# Antibody variants against a helical face of an HPt domain protein

The site on this HPt domain-containing protein from Gammaproteobacteria posed a problem of mixed chemistry. Its helices presented aromatic and aliphatic side chains among acids, amides and a lysine, so an antibody had to cover greasy surface without stranding the polar groups beside it.

Target sequence: MSENNVLSATTFISKRLEMKDRDGINWLIDLFINELPNYQTDLQQALTAGDGEALFLAAHKFKGSCSNLGAVSMVALCKRLEVLGRASDLEPAAIVMKNELLKEITLLKEALEQEKQQELI

Starting antibody Fv, with heavy and light variable domains: VH: EVQLVQSGAEVKKPGESLKISCKGSGYTSTSYLIGWVRQMPGKGLEWMGIISMGFSSPRYSPSFQGQVTISADKSITTAYLQWSSLKASDTAMYYCARADDGIPWIFDYWGQGTLVTVSS VL: DIVMTQTPLSSPVTLGQPASISCRSSQSLLSVNGDNGLSWLQQRPGQPPRLLIYKASNRASGVPDRFSGSGAGTDFTLKISRVEAEDVGVYYCMQDFGTTVTFGGGTKVEIK

In silico complex, binder last:
């Protein structure tokens, strides 16, 4: 997966919020980064419980937050987990989470940390 | 059931310190934010700031930056609003409200309010 | 800063008749998800605020269906189809998008 697709090419968070305050944007990014373990835990708990509806709901919530930050690569991952959760296809979902989730979280954290360093446009 | 219970009414003199609380129950605090709102007598609502219970980092409205301290003790699901030196103009009703950490924030539960009266 | 402008300031209404409250924001509240970060609150006399509507059009739990929200972007409306005595109070719109929260000035609904 290309690193160019981790965050939207337009700086979505600053454009959508129209903030002039770098500290405010950085605070929002840090809030999201601090919540990533909770999103990951919710997905894993749903999978462990064998609960496809819980998996869908956890993926849907994570997708919503990712979409608002322009995290397009993680949005794509969350959409796949939503579909698998809705269908109760938990074995394929486990494979996606094992093989892709931690890698995508790492790439997302790195991209968000880089975004904190950029000037607002 | 989700509840936010605020500490009781306060009568204070100018220059005194004060710390009021907002205790949540019926939910796990680390995924939620607590916002503080002021309502001066006969006036509308004013956002003072917000704190992530999981991150324990506050963000203030510009009008309140440096005027109050917002803090949290996540082990007891409690947020605090604190003044180091009260003024008569701090006389108001103060509300806390809960939001999950998603965007946009949805303040779905509100505390009962804490009336603070500051007078000579 | 997002400025929220609410009209009217006061809405005296005959019992059983409709009421309509307008809220305008200085910037679009529409997210890429299609959600509008706009809530409506009710504050009855002597009570804390209560969430009525979230994301512009969704009723909160326990809110009667005579309350409805509509609008998108910068223009939003709260409607009460038939005002009841218990609906007396002040109604606030609230933007909760991003790192700030801003309230409208409030609209007092009262029985005339």
């Amino acid at each position: 997966m290309s690193e160019n697709n981790v965050l939207s090419a337009t700086t979505f968070i600053s454009k959508r919020l129209e903030m002039k305050d770098r500290d405010g944007i950085n605070w929002l990014i840090d809030l999201f980064i601090n919540e990533l373990p909770n999103y990951q835990t919710d997905l894993q708990q749903a999978l462990t419980a064998g609960d496809g509806e819980a998996l869908f709901l956890a993926a849907h919530k994570f997708k919503g937050s990712c979409s608002n930050l322009g995290a397009v690569s993680m949005v794509a991952l969350c959409k796949r987990l939503e579909v698998l959760g809705r269908a109760s296809d938990l074995e394929p979902a486990a494979i996606v989470m094992k093989n892709e989730l931690l890698k995508e979280i790492t790439l997302l954290k790195e991209a968000l940390e880089q975004e904190k360093q950029q000037e607002l446009i | 059931e989700v509840q936010l219970v605020q500490s009781g009414a306060e009568v204070k003199k100018p220059g005194e310190s004060l710390k009021i609380s907002c205790k949540g129950s019926g939910y796990t605090s680390t995924s939620y934010l607590i916002g503080w709102v002021r309502q001066m007598p006969g006036k509308g609502l004013e956002w003072m700031g917000i704190i992530s219970m999981g991150f324990s980092s506050p963000r203030y409205s510009p009008s309140f930056q440096g005027q109050v301290t917002i803090s949290a003790d996540k082990s007891i699901t409690t947020a605090y609003l604190q003044w180091s030196s009260l003024k008569a103009s701090d006389t108001a009703m103060y509300y806390c409200a809960r939001a999950d950490d998603g965007i946009p924030w949805i303040f779905d539960y509100w505390g009962q309010g804490t009336l603070v009266t500051v007078s000579s | 800063d997002i400025v929220m402008t609410q009209t009217p300031l006061s809405s005296p209404v005959t019992l059983g008749q409709p009421a309509s409250i307008s809220c305008r924001s200085s910037q679009s509240l529409l997210s890429v998800n299609g959600d509008n970060g706009l809530s409506w609150l009710q504050q009855r006399p002597g009570q804390p605020p209560r969430l009525l509507i979230y994301k512009a059009s969704n009723r909160a739990s326990g809110v009667p269906d005579r309350f409805s929200g509509s609008g998108a972007g910068t223009d939003f409306t709260l409607k009460i189809s038939r005002v009841e005595a218990e609906d007396v109070g002040v109604y606030y719109c609230m933007q909760d998008f991003g790192t700030t929260v801003t309230f409208g000035g409030g609209t007092k609904v009262e029985i005339k």

All structures and binding outcomes here were computed, and none was measured. Numbering is sequential along each chain and follows no antibody scheme. Antibody residues are marked heavy or light, and all others belong to the target. Each variant was built on the current lead, initially the starting design, and compared with it.

## The heavy loops along the target helix

Heavy I50E put an acid in CDR-H2, in place of an isoleucine that rested against target W27. The predicted effect was strongly negative. No reliable pose emerged, but a plausible cause was the cost of stripping water from a carboxylate beside the indole ring.

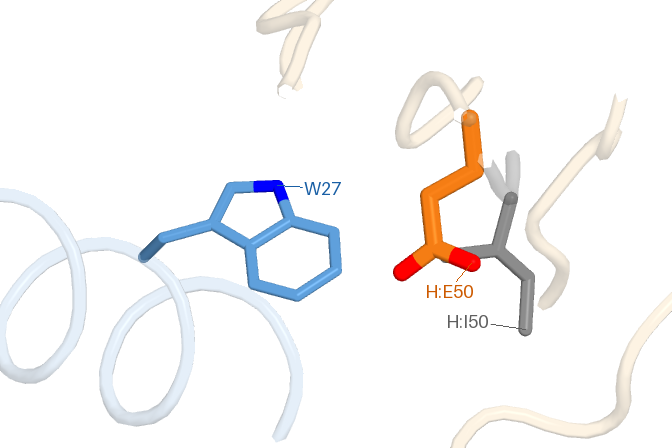
Heavy I50E is shown near target W27, with the old side chain gray, the new one orange and the target blue. These views use one predicted model apiece and draw its polar contacts as dashes; the discussion ignores those that don't recur across predictions.

In CDR-H3, heavy I103D replaced a residue that lay against target L28 and N68 and made a backbone hydrogen bond to N68. This variant was expected to be a weaker binder. Its placement was uncertain, though a short, charged aspartate would probably make a poor partner for the leucine.

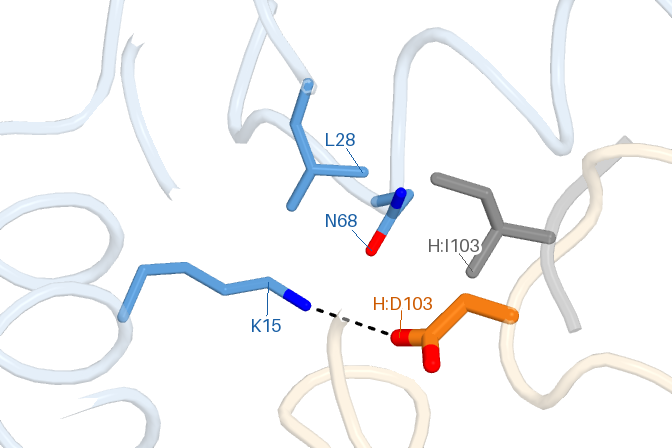
Heavy I103D is shown with target K15, L28 and N68.

Heavy F55L/R59S changed a phenylalanine that covered target D30, L31 and N34, along with an arginine that formed a salt bridge with D21 and leaned on W27. The pair was computed to be highly unfavorable. The complex could not be modelled with confidence, and the loss could have come from the missing ring, the missing arginine or both.

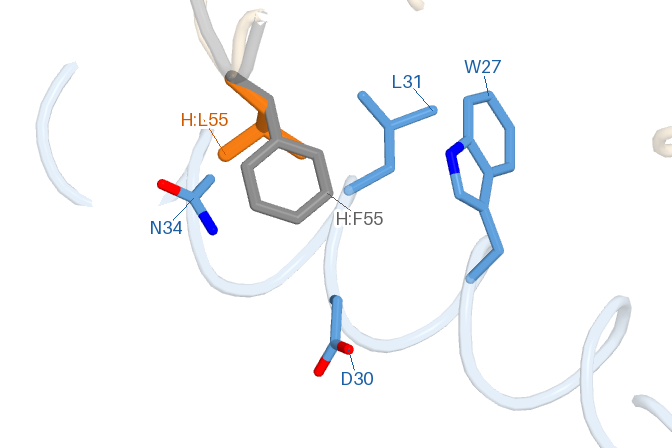
Heavy F55L is laid onto the earlier pose beside target W27, D30, L31 and N34.

Heavy G102I added a side chain where glycine had only grazed target S65. The swap was predicted to be beneficial, and this variant became the current lead. The isoleucine packed against L31, F32 and E35, which suggested that it filled a partly hydrophobic space. Heavy D101 also ceased to crowd the like-charged E35, possibly easing repulsion, while heavy I50 lost touch with W27.

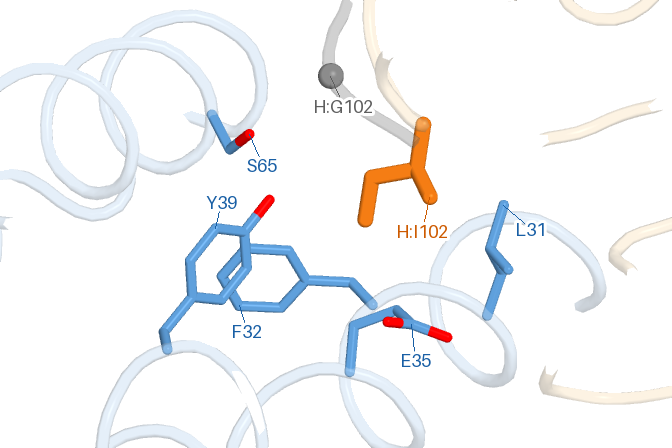
Heavy G102I is shown among target L31, F32, E35, Y39 and S65.

Heavy F55K exchanged the ring lying across target D30, L31 and N34 for a flexible cation. Its predicted effect was negative. The lysine retained only N34 and made no salt bridge with D30, although heavy S52 now reached L31. Broad packing seemed to suit this spot better than a charge did.

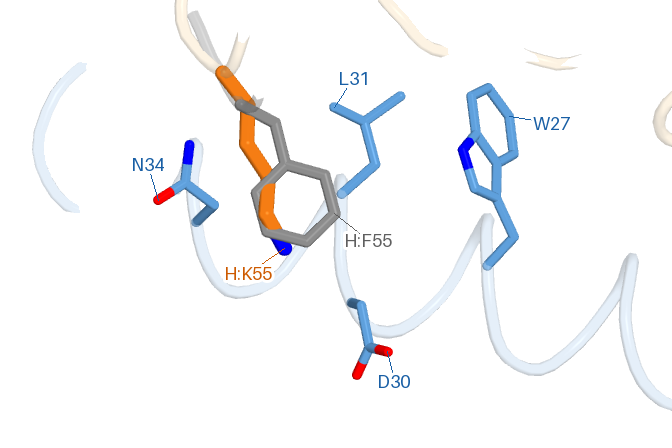
Heavy F55K appears with target W27, D30, L31 and N34.

## The CDR-H2 salt bridge and the light loops

Heavy R59A/light F97W removed the arginine engaging target D21 and W27 and enlarged a CDR-L3 ring that only brushed R16. The variant was expected to be a much weaker binder. It gave no trustworthy pose, and this comparison alone could not divide the blame.

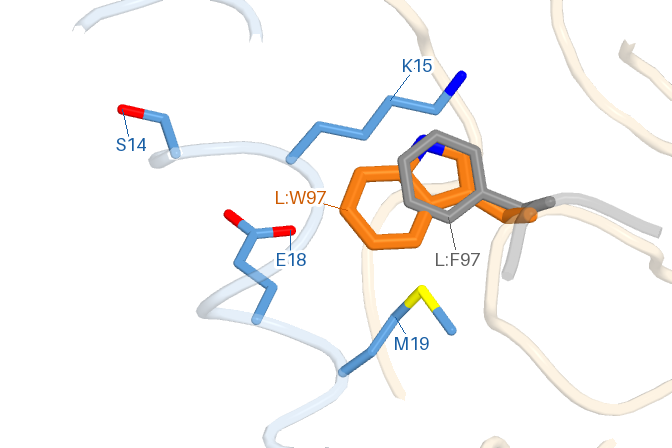
Light F97W is overlaid on the earlier pose near target S14, K15, E18 and M19.

Heavy R59M placed a long, uncharged side chain where arginine had paired with target D21 and lain against W27. It was predicted to be severely deleterious. The new contacts could not be established. Because methionine can offer packing but no ion pair, the charged guanidinium group was probably what it failed to replace.

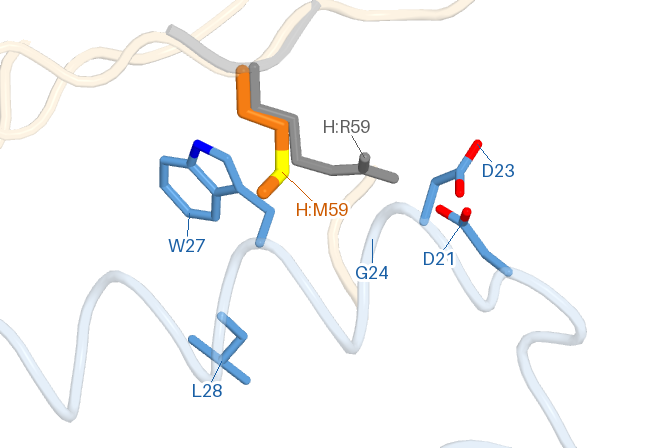
Heavy R59M is laid onto the earlier pose with target D21, D23, G24, W27 and L28.

Light S31G removed a CDR-L1 side chain that made only glancing contact with target N68 in the current lead. The swap was predicted to be neutral and was not kept. Glycine had no steady partner, while heavy D100 gained a salt bridge with K61. The serine had apparently contributed little.

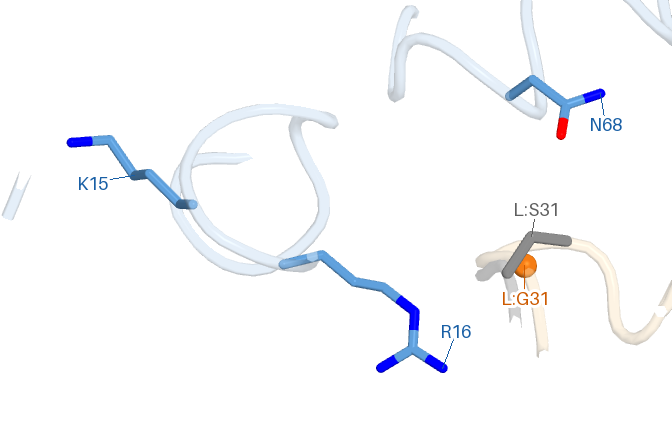
Light S31G is shown with target K15, R16 and N68.

Light F97W, made alone, again enlarged the ring at the edge of target R16. The computed effect was negligible, and the current lead stayed. Tryptophan settled against L17 and heavy I50 regained W27, but light T99 lost a hydrogen bond to D21. This tolerance pointed to heavy R59A as the likely cause of the earlier pair's decline.

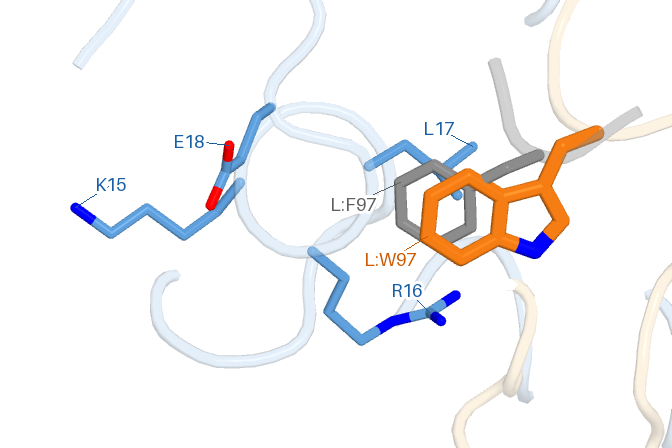
Light F97W appears beside target K15, R16, L17 and E18.

## The polar rim

Heavy S31D/G54K altered a CDR-H1 serine hydrogen-bonded to target E35 and a CDR-H2 glycine that scarcely reached N34 and E35. The combination was computed to be unfavorable. The lysine formed a salt bridge with E35 and a hydrogen bond to N38, and heavy R59 met G24. However, the aspartate held no steady contact, and heavy F55 lost D30. Replacing a hydrogen-bond partner of E35 with another acid may have outweighed the gains, but neither swap was tested alone.

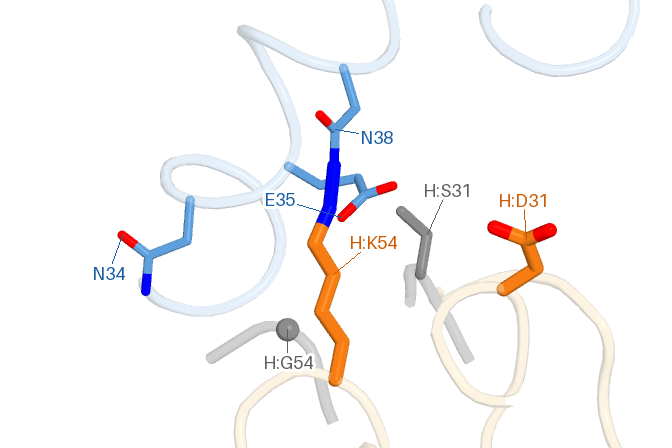
Heavy S31D/G54K is shown with target N34, E35 and N38.

Heavy D100P/light S31K changed residues in marginal contact with target K61 and N68, respectively. The predicted effect was strongly positive, and both swaps joined heavy G102I in the current lead. The proline backbone accepted a hydrogen bond from K61, and the new lysine hydrogen-bonded to N68. Light N33 gained a hydrogen bond to S67, while heavy D101 lost its bond to Y39. Proline may have steadied CDR-H3, and lysine may have reached N68 more easily than serine, but neither could be credited separately.

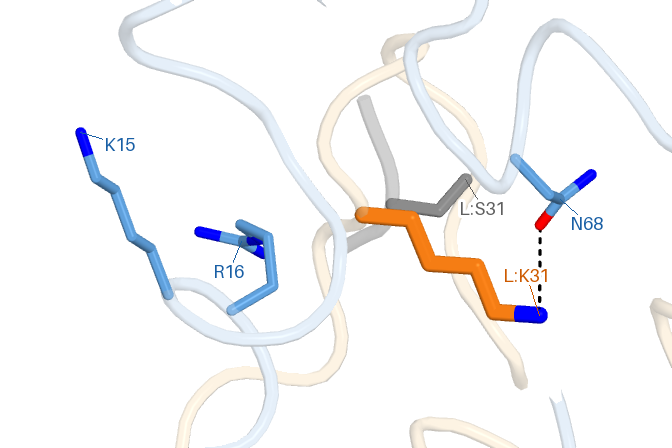
Light S31K is shown near target K15, R16 and N68.

## The CDR-H3 tip and its neighbours

Heavy D101E/I102D lengthened the acid paired with target K61 and put another acid where isoleucine touched L31, F32, E35 and Y39. This variant was expected to be a far weaker binder. The glutamate lost the salt bridge and pressed against E35, while the aspartate left the hydrophobic patch and touched K61. Heavy S31, P100 and I103 lost their contacts with N38, K61 and L28, respectively, although heavy I50 picked up W27 and heavy R59 picked up G24. Charge repulsion and lost packing were both plausible causes.

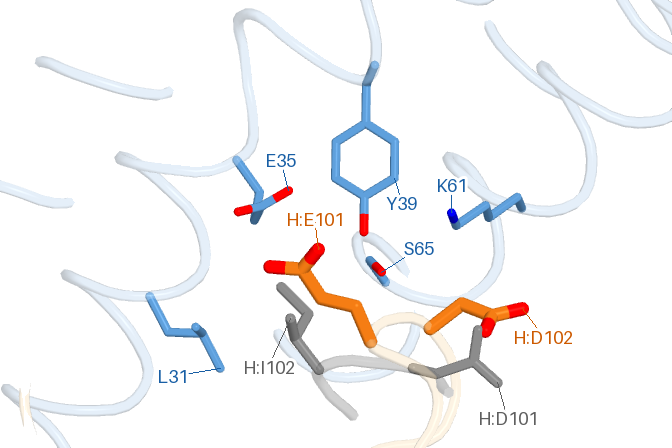
Heavy D101E/I102D is shown with target L31, E35, Y39, K61 and S65, with the old binder laid onto the new pose.

Heavy I102Y/light G98L replaced the same isoleucine, seated on target L31, F32, E35 and Y39, and a glycine with no consistent partner. Together they were predicted to be deleterious. Tyrosine kept only E35, and leucine reached K15 and I25. Heavy S31 lost its bond to N38, and heavy L33 came away from L31. The phenol may have fitted the patch poorly, though the leucine could also have shifted the pose.

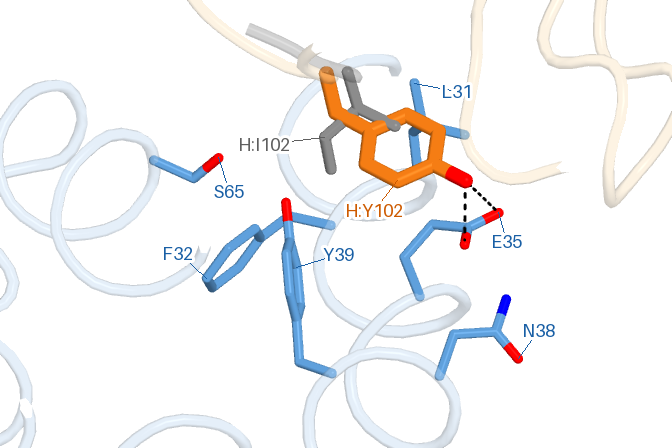
Heavy I102Y appears among target L31, F32, E35, N38, Y39 and S65.

Heavy R59N/W105Y changed residues that both rested on target W27, with the arginine also bridging to D21. The computed result was very unfavorable. No dependable pose was obtained. Loss of the ion pair would fit the other arginine swaps, and the tyrosine's share remained unknown.

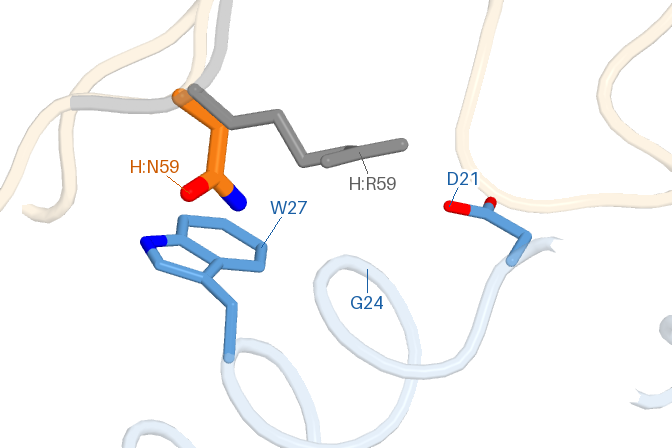
Heavy R59N is overlaid on the earlier pose with target D21, G24 and W27.

Heavy R59H/I103G replaced the arginine at target D21 and W27, plus an isoleucine that touched L28, S65 and N68 and made a backbone hydrogen bond to S65. The predicted effect was large and negative. The binding geometry was unresolved, but histidine is shorter than arginine and mostly uncharged, and glycine offers no side chain for packing, so either could have contributed.

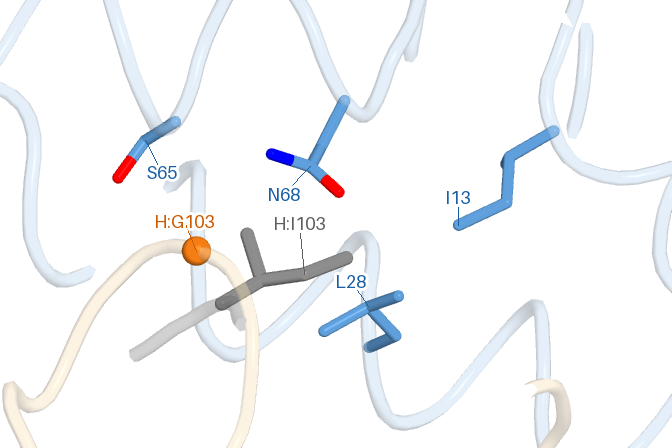
Heavy I103G is laid onto the earlier pose near target I13, L28, S65 and N68.

## The whole interface

The best design overall carried heavy D100P/G102I and light S31K. It was expected to be a much stronger binder than the start, and its interface was predicted with moderate confidence.

Final sequence: VH: EVQLVQSGAEVKKPGESLKISCKGSGYTSTSYLIGWVRQMPGKGLEWMGIISMGFSSPRYSPSFQGQVTISADKSITTAYLQWSSLKASDTAMYYCARAPDIIPWIFDYWGQGTLVTVSS VL: DIVMTQTPLSSPVTLGQPASISCRSSQSLLKVNGDNGLSWLQQRPGQPPRLLIYKASNRASGVPDRFSGSGAGTDFTLKISRVEAEDVGVYYCMQDFGTTVTFGGGTKVEIK

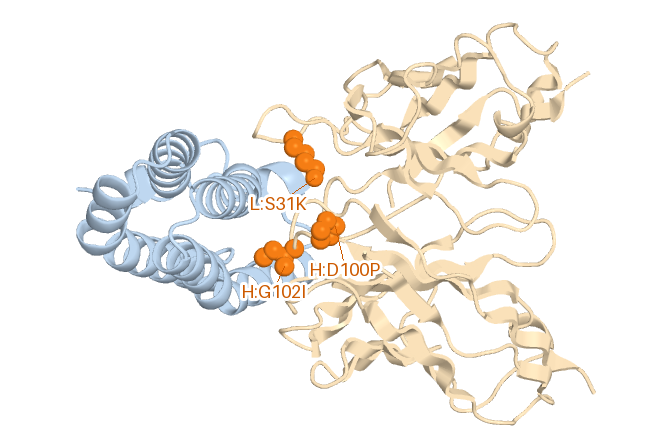
The final complex is shown with the target pale blue, the binder pale orange and the side chains that differ from the start as orange spheres.

The predictions favored arginine at heavy 59, paired with target D21 and lying against W27. Every variant lacking it fared far worse, although only methionine was tested alone. They also favored nonpolar packing, with isoleucine at heavy 102 against L31 and F32, isoleucine at heavy 103 against L28, and phenylalanine at heavy 55 across D30, L31 and N34. At the rim, they favored heavy P100 and light K31 as a pair, bonding to K61 and N68. Heavy D101 at K61 and heavy W105 at W27 were retained, but their separate worth was untested.

Light 97 tolerated a larger ring, and light 31 tolerated glycine in place of serine. The predictions argued against charges at heavy 50, 55 and 103. Less directly, through paired swaps, they also argued against aspartate or tyrosine at heavy 102 and against bringing acids close to target E35.